Student: The target is bacterial thiol-disulfide oxidoreductase ResA: MVLSFGNIGNPFWTREVQFLEKLHQQYASKGVVIVAVALDADRQAVKAFVEKYKLTLPVTVDNEKLTGAELYRVTALPTTIFTDRAHKVTLRQIGFSKQHEKLFEQEIQKLAQ

The starting minibinder is: MTVKEIRELMRKLLNVREPPSREEAEDILRTLEEEYEKAEGDIRDKIENAITIAKAMLKSMEN

The two are predicted to dock like this:
Amino acid sequence: MVLSFGNIGNPFWTREVQFLEKLHQQYASKGVVIVAVALDADRQAVKAFVEKYKLTLPVTVDNEKLTGAELYRVTALPTTIFTDRAHKVTLRQIGFSKQHEKLFEQEIQKLAQ
Amino acid sequence: MTVKEIRELMRKLLNVREPPSREEAEDILRTLEEEYEKAEGDIRDKIENAITIAKAMLKSMEN
């Protein structure tokens, strides 16, 4: 499972989520589940973001940190948590840039096995 | 259902030290889905978010 935590106003998270959308389309049939968790309070703004970038991966609005940000101690954004099928954290990545795309794809390939 | 109850269910679902069994995760999802049907407004939206995470976790357990 992959949980990406961020805010819709963050351009690094915007780039990450568009990249995760590509991986979602490629790996969803291989048992890899990717969720984008927006920590924003404005549900309508998040809905507009989903529509703007044509996102098909699950996107949640969780400003109260009910769905993982507390448990994974997410303090900086974006932060992405990768877990295996035994729910063990295999990668915790703080931040996102182009150099991290290969890292994410390699980790998702391992989780797809 | 209250925010506190949702938080407690999510703590059980996402527990790293004592991960739920598949059956326990299914029971959590069933509880959330039942409460979703009764709920309105902001709490319904929070339950929907929790359902999304519970389904993602159960799907990851299938493989």
């Amino acid at each position: 499972m992959v949980l990406s935590f961020g805010n819709i106003g963050n351009p690094f998270w915007t780039r990450e989520v568009q990249f995760l959308e590509k991986l979602h389309q490629q790996y969803a049939s291989k048992g890899v589940v990717i969720v984008a968790v927006a920590l924003d309070a404005d549900r309508q703004a998040v809905k507009a973001f989903v529509e703007k970038y044509k996102l098909t991966l699950p996107v949640t609005v969780d400003n109260e940190k009910l769905t993982g940000a507390e448990l994974y101690r997410v303090t900086a954004l974006p932060t992405t948590i990768f877990t295996d099928r035994a729910h063990k954290v295999t990668l915790r990545q703080i931040g996102f840039s182009k150099q991290h795309e290969k890292l994410f794809e390699q980790e998702i390939q391992k989780l797809a096995q | 259902m209250t925010v506190k109850e949702i938080r407690e269910l999510m703590r059980k679902l996402l527990n790293v030290r004592e991960p739920p069994s598949r059956e326990e995760a299914e029971d959590i999802l069933r509880t959330l889905e039942e409460e979703y049907e009764k709920a309105e407004g902001d709490i319904r939206d929070k339950i929907e978010n929790a359902i999304t995470i519970a389904k993602a976790m159960l799907k990851s357990m299938e493989n």

Tutor: Every structure and outcome here comes from comparing computed predictions, and none is measured.

Student: Binder Met10 rests on target Leu66 and Thr67, and Lys59 on target Val33. Does tryptophan in place of Met10, with leucine in place of Lys59, favour binding or disfavour it?

Tutor: Neither, the predictions suggest, so the starting design stays. Tryptophan trades target Leu66 for Asp62, while leucine only grazes Val33. Gains and losses may cancel.

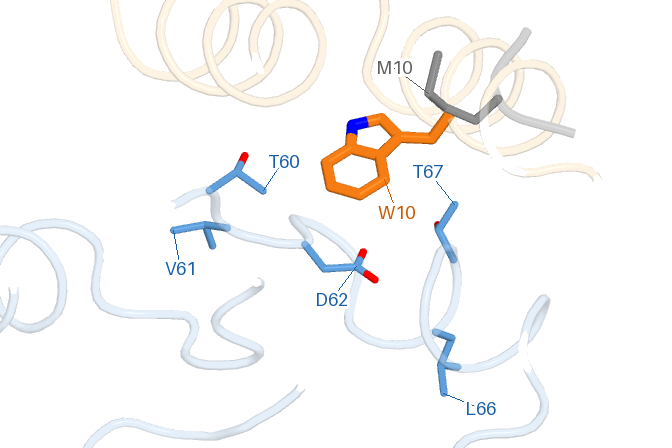
Tryptophan (orange) in place of Met10 (gray), near target Asp62, Leu66 and Thr67 (blue). Only one of the repeated predictions is pictured each time, with dashes for its possible hydrogen bonds; a bond that most other predictions lack is treated as absent in the text.

Student: Binder Lys46 touches target Leu66 and salt-bridges Glu64. What happens to binding with glutamate in place of both Lys46 and Lys59?

Tutor: Predicted binding gets weaker, and the pair is dropped. No reliable bound arrangement emerges, though repulsion between the new Glu46 and target Glu64 is plausible.

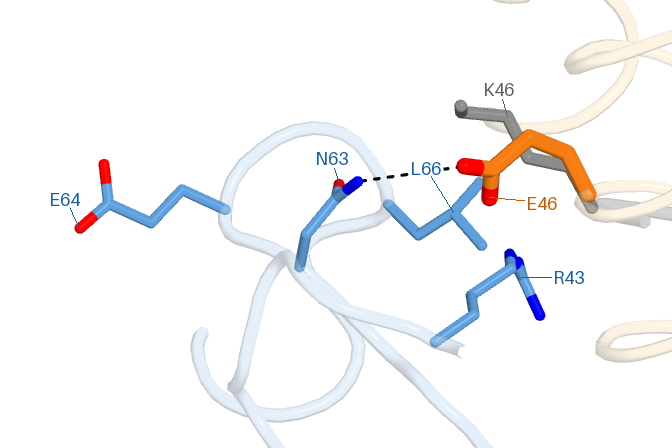
Glutamate in place of Lys46, near target Glu64 and Leu66.

Student: Binder Asp45 salt-bridges target Arg43. How is the favourability of binding affected by glycine in place of Asp45, with glutamate in place of Lys59?

Tutor: It is about the same in the model, so neither is kept. Glycine's backbone hydrogen-bonds to target Arg43, perhaps compensating, and glutamate still meets Val33. That points to position 46 as the previous step's likelier problem.

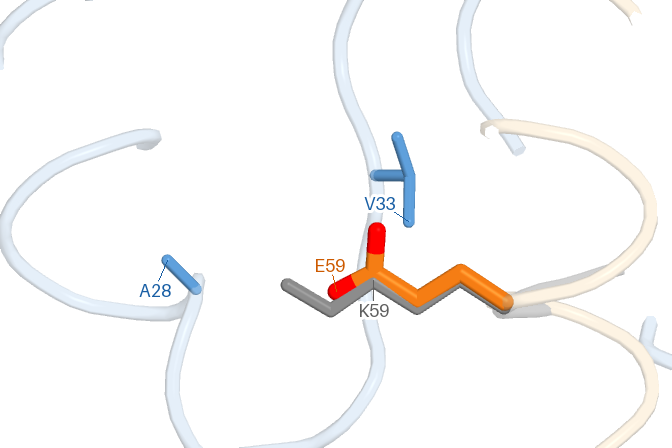
Glutamate in place of Lys59, near target Ala28 and Val33.

Student: Binder Arg7 and Arg11 both salt-bridge target Glu70, and Arg7 touches target Leu66. Is binding better with isoleucine in place of Arg7 and leucine in place of Arg11, or not?

Tutor: Not. It's predicted to be far worse, so both arginines stay. The binder's placement becomes uncertain, possibly because neither hydrocarbon side chain can pair with Glu70.

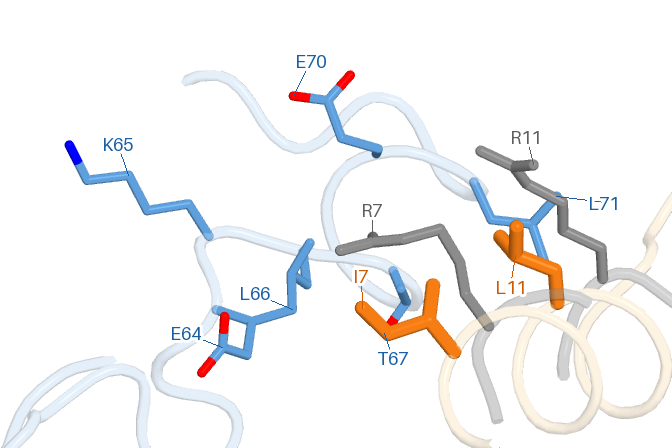
Isoleucine and leucine in place of Arg7 and Arg11, near target Leu66 and Glu70.

Student: Binder Asn49 touches target Thr60 and hydrogen-bonds to Val61's backbone. What happens to affinity with histidine in place of Asn49?

Tutor: Predicted affinity rises, making this the best design so far. Histidine hydrogen-bonds to target Thr60, Asp62 and Thr67 and lies against Val61, Asp62 and Leu66. Its ring can donate and accept hydrogen bonds while offering a flat packing surface, which probably suits this partly polar patch.

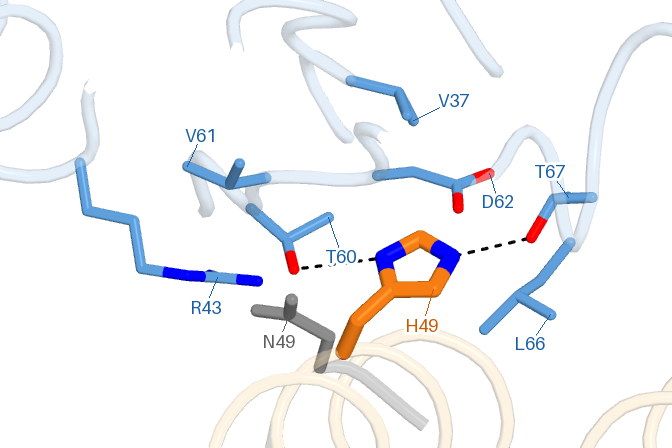
Histidine in place of Asn49, near target Thr60, Asp62 and Thr67.

Student: Binder Arg11 now touches target Leu71, and binder Asn63's backbone bonds to target Arg85. Does lysine in place of Arg11, with glutamine in place of Asn63, favour binding or disfavour it?

Tutor: Neither, it seems from the model, and neither is kept. Lysine preserves the charge and the Leu71 contact. Glutamine finds no lasting partner, suggesting that the terminal bond matters little.

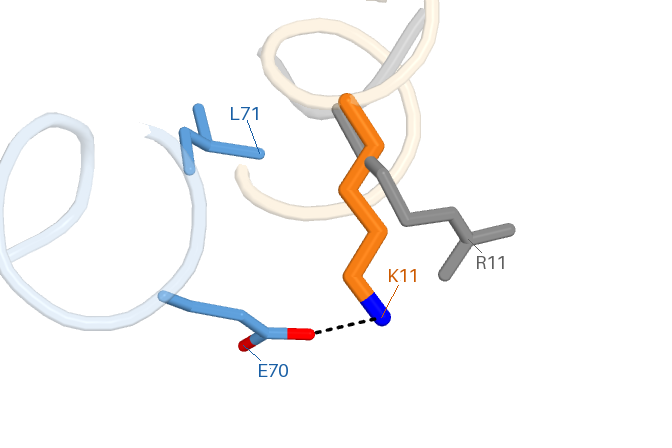
Lysine in place of Arg11, near target Glu70 and Leu71.

Student: Binder Met57, in the third helix, leans on target His87. What happens to binding if we go with proline in place of Met57?

Tutor: Predicted binding gets much weaker, so proline is discarded. It still meets His87, but binder Arg7 loses its bridge to target Glu70, and Arg11 its contact with target Leu71. Lacking a backbone amide hydrogen, proline may distort the helix.

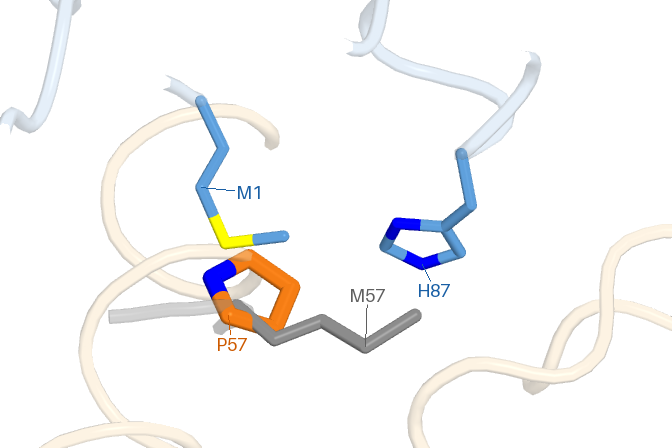
Proline in place of Met57, near target Met1 and His87.

Student: Binder Lys46 lies against target Glu64 and Leu66. How is the favourability of binding affected by histidine in place of Lys46, plus alanine in place of Met57?

Tutor: It goes up in the prediction, and both join the best design so far. Histidine touches target Glu64, while alanine only brushes Met1 and His87. Binder Ile6 gains contact with target Leu66, perhaps through closer seating, but neither substitution can be credited alone.

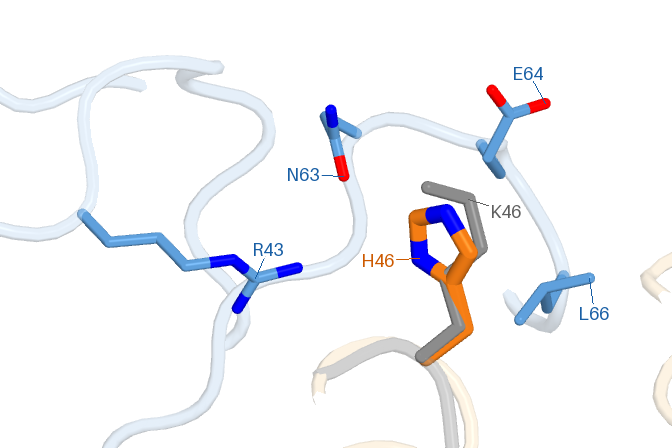
Histidine in place of Lys46, near target Glu64 and Leu66.

Student: Binder Ala56 skims target Met1, Val33 and Val35. What happens to affinity with valine in place of Ala56?

Tutor: Predicted affinity falls sharply, so alanine stays. Valine presses against all three, so the contacts alone don't explain it. Its branched side chain may crowd the site or strain the helix.

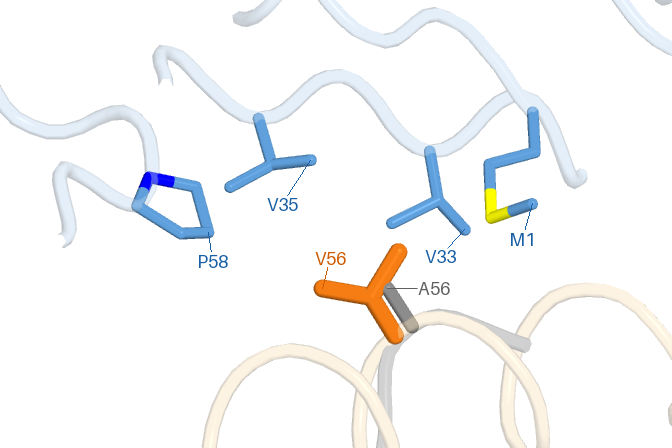
Valine in place of Ala56, near target Met1, Val33 and Val35.

Student: Binder Ile53 lightly contacts target Leu3, Val35, Val37, Thr60 and Thr67. Is binding better with threonine in place of Ile53, or not?

Tutor: No, it's modelled as worse, and isoleucine stays. Threonine grazes only Thr67, and binder Ile6 leaves target Leu66. A smaller, polar residue probably covers this largely hydrophobic patch poorly.

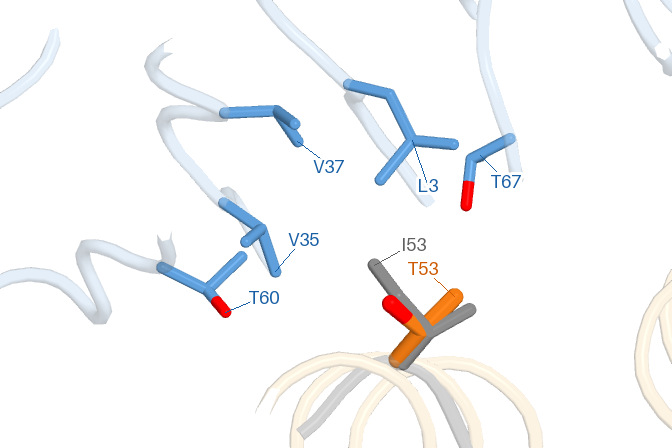
Threonine in place of Ile53, near target Val35, Val37 and Thr67.

Student: Binder Val3 just reaches target Glu64 and Leu66. Does tyrosine in place of Val3 favour binding or disfavour it?

Tutor: Disfavours it, by prediction, so valine remains. Tyrosine merely brushes Leu66, and binder Arg7 loses a hydrogen bond to target Glu64's backbone. The bulky ring may displace that neighbouring arginine.

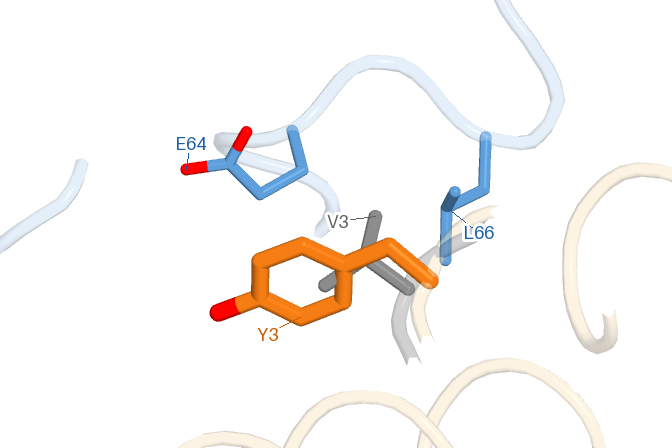
Tyrosine in place of Val3, near target Glu64 and Leu66.

Student: Binder Asp45 pairs with target Arg43, while Ser60 skims target Met1, Val33 and Arg85. What happens to binding with tryptophan in place of Asp45 and tyrosine in place of Ser60?

Tutor: It is expected to weaken, and both are dropped. Tyrosine bonds to the backbones of target Met1 and Thr83, but tryptophan meets Arg43 without a salt bridge, and binder His49 loses its bond to target Asp62. Those losses may outweigh the gains.

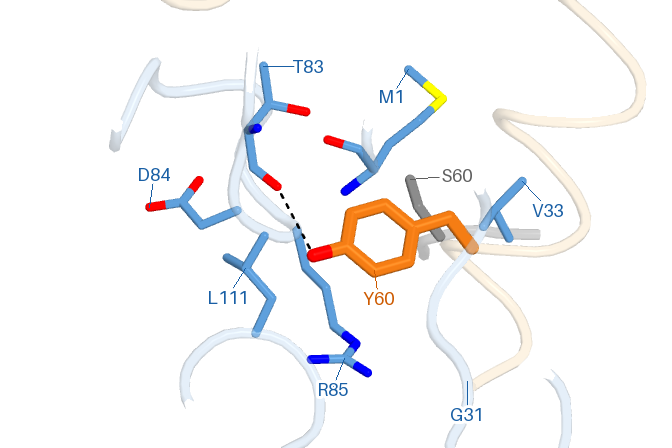
Tyrosine in place of Ser60, near target Met1, Thr83 and Arg85.

Student: Val16, in a binder loop, grazes target His87. How is the favourability of binding affected by glycine in place of Val16, with asparagine in place of Ser60?

Tutor: Computed favourability goes up, and both enter the best design so far. Asparagine hydrogen-bonds to target His87 and the backbones of Met1 and Asp84, while glycine skims Ala86, His87 and Lys88. Binder Leu13's backbone also bonds to His87. The amide's bonds and a more flexible loop could both contribute.

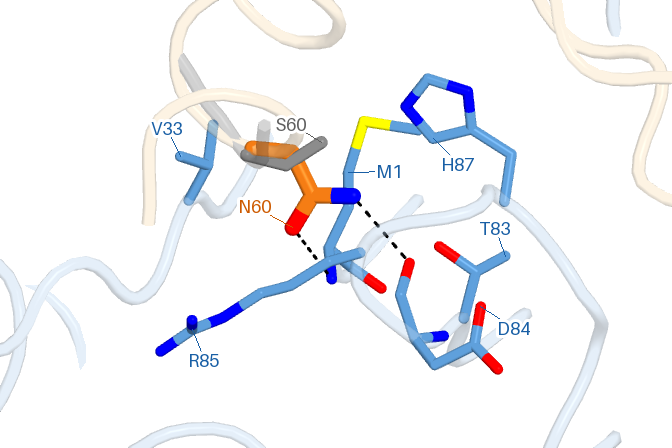
Asparagine in place of Ser60, near target Met1, Asp84 and His87.

Student: Given that backbone bond to target His87, is binding better with phenylalanine in place of binder Leu13, or not?

Tutor: Not. It's predicted to be worse, so leucine stays. The bond persists and binder Ala57 gains contact with target Met1, leaving the decline unexplained.

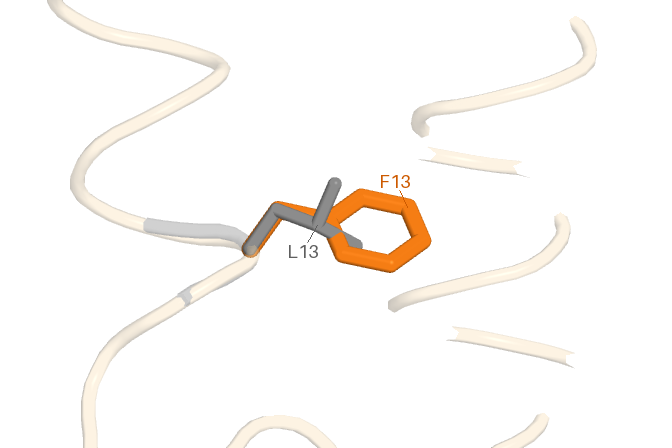
Phenylalanine in place of Leu13, with no target residue close enough to draw.

Student: Binder His49 currently hydrogen-bonds to target Thr60 and Thr67. What happens to affinity with isoleucine in place of His49?

Tutor: Predicted affinity falls steeply, and histidine is retained. Isoleucine touches target Val61 and Asp62, but its side chain cannot hydrogen-bond. Packing alone seems insufficient beside these threonines.

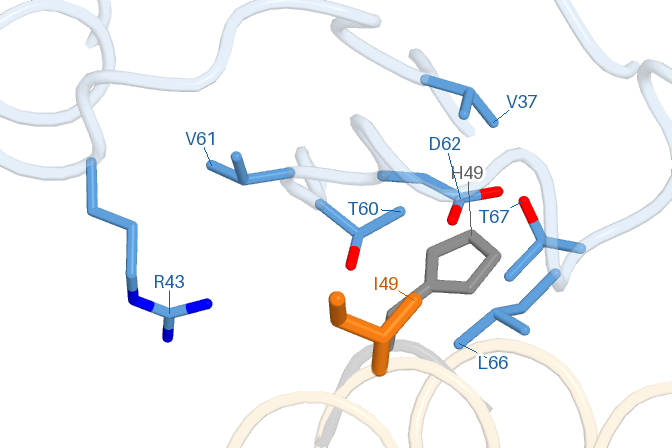
Isoleucine in place of His49, near target Thr60, Val61 and Thr67.

Student: Binder Arg11 salt-bridges target Glu70 and touches Leu71. Does tyrosine in place of Arg11, with asparagine in place of His49, favour binding or disfavour it?

Tutor: Disfavours it in the model, so neither is kept. Tyrosine holds Leu71 without the bridge, though binder Arg7 now pairs with Glu70. Asparagine bonds to target Arg43 and Val61's backbone instead of the threonines. Undoing the earlier histidine gain probably contributes.

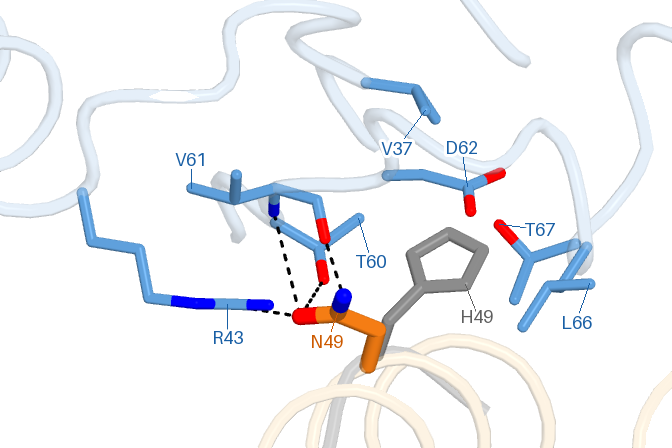
Asparagine in place of His49, near target Arg43 and Val61.

Student: Binder Leu14 nestles against target Leu71, Tyr72 and His87, and binder Ile53 still skims its hydrophobic patch. What happens to binding with lysine in place of Leu14 and leucine in place of Ile53?

Tutor: Predicted binding gets weaker, and both are rejected. Lysine bonds to target Leu71's backbone but loses His87, while leucine settles on Thr67. Either charge in a greasy spot or altered shape could be responsible.

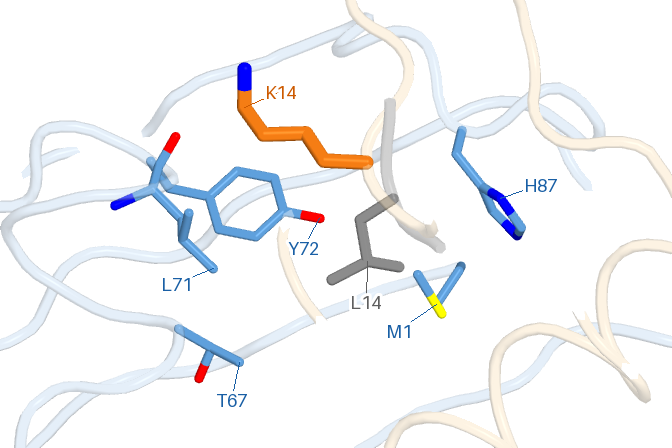
Lysine in place of Leu14, near target Leu71, Tyr72 and His87.

Student: Binder Asn60 bonds to target Met1, Asp84 and His87. How is the favourability of binding affected by serine in place of Asn60, plus valine in place of Leu14?

Tutor: It goes down greatly in the prediction, so neither stays. Serine makes only glancing contacts, and valine keeps target His87 but loses Leu71 and Tyr72. Both may be too short, though their effects aren't separated.

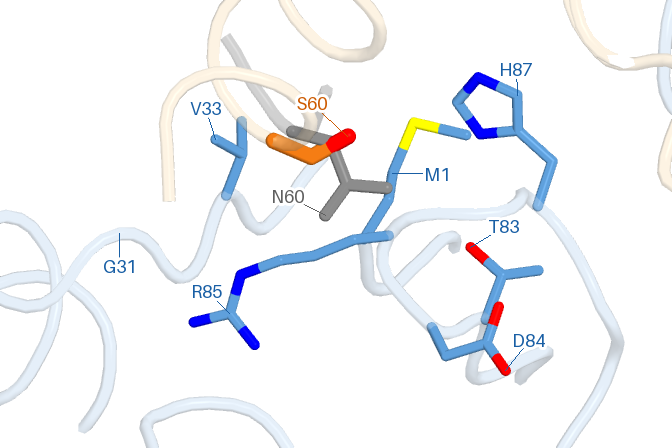
Serine in place of Asn60, near target Met1, Asp84 and His87.

Student: Binder Arg7 bonds to target Glu64's backbone and touches Leu66 and Glu70, while binder Glu48 has no stable partner. Is binding better with glutamate in place of Arg7 and tyrosine in place of Glu48, or not?

Tutor: No, it's computed to be far worse, and both are dropped. Tyrosine finds no partner either. Glutamate loses arginine's contacts and sits near target Glu70, making repulsion a likely cause.

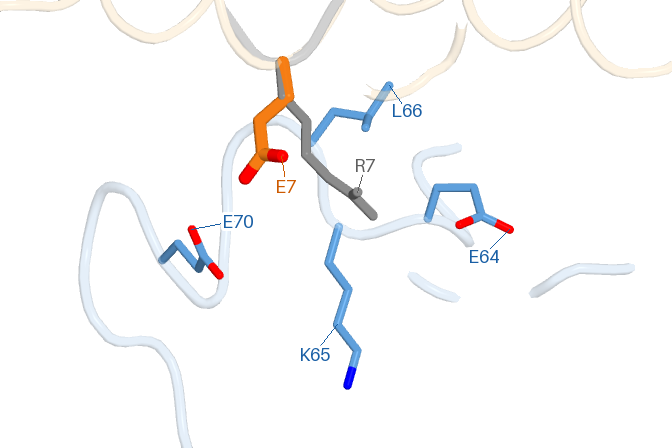
Glutamate in place of Arg7, near target Glu64 and Glu70.

Student: Which design is best overall?

Tutor: The one carrying Gly16, His46, His49, Ala57 and Asn60, with a confident modelled interface and far better predicted binding than the start: MTVKEIRELMRKLLNGREPPSREEAEDILRTLEEEYEKAEGDIRDHIEHAITIAKAALKNMEN

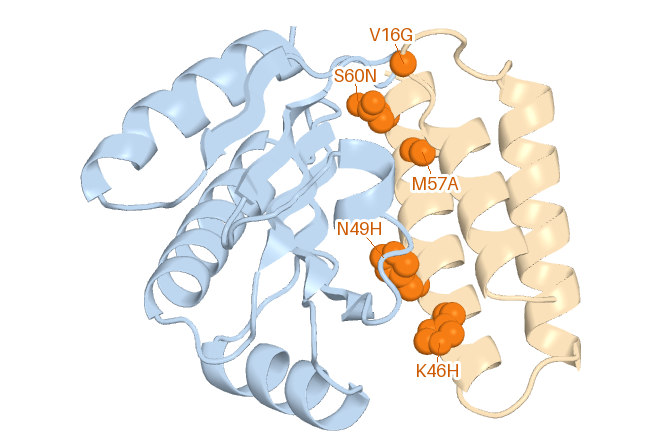
The final complex, with target pale blue, binder pale orange and substituted side chains as orange spheres.

Student: What does this target want from a binder?

Tutor: The predictions favour hydrogen-bonding side chains on the binder's third helix: histidine at 49 for target Thr60 and Thr67, and probably asparagine at 60 for target Met1, Asp84 and His87. On the first helix, they favour arginines at 7 and 11 near target Glu70, and leucine at 14 against target Leu71 and Tyr72. Binder Ile53 and the small Ala56 suit the hydrophobic patch around target Val35. His46 with Ala57, like Gly16 with Asn60, is supported only as a pair.

They argue against acidic residues facing target Glu64 or Glu70, proline at binder position 57, valine at 56, isoleucine at 49, threonine at 53, and the aromatic rings tried at 3 and 13.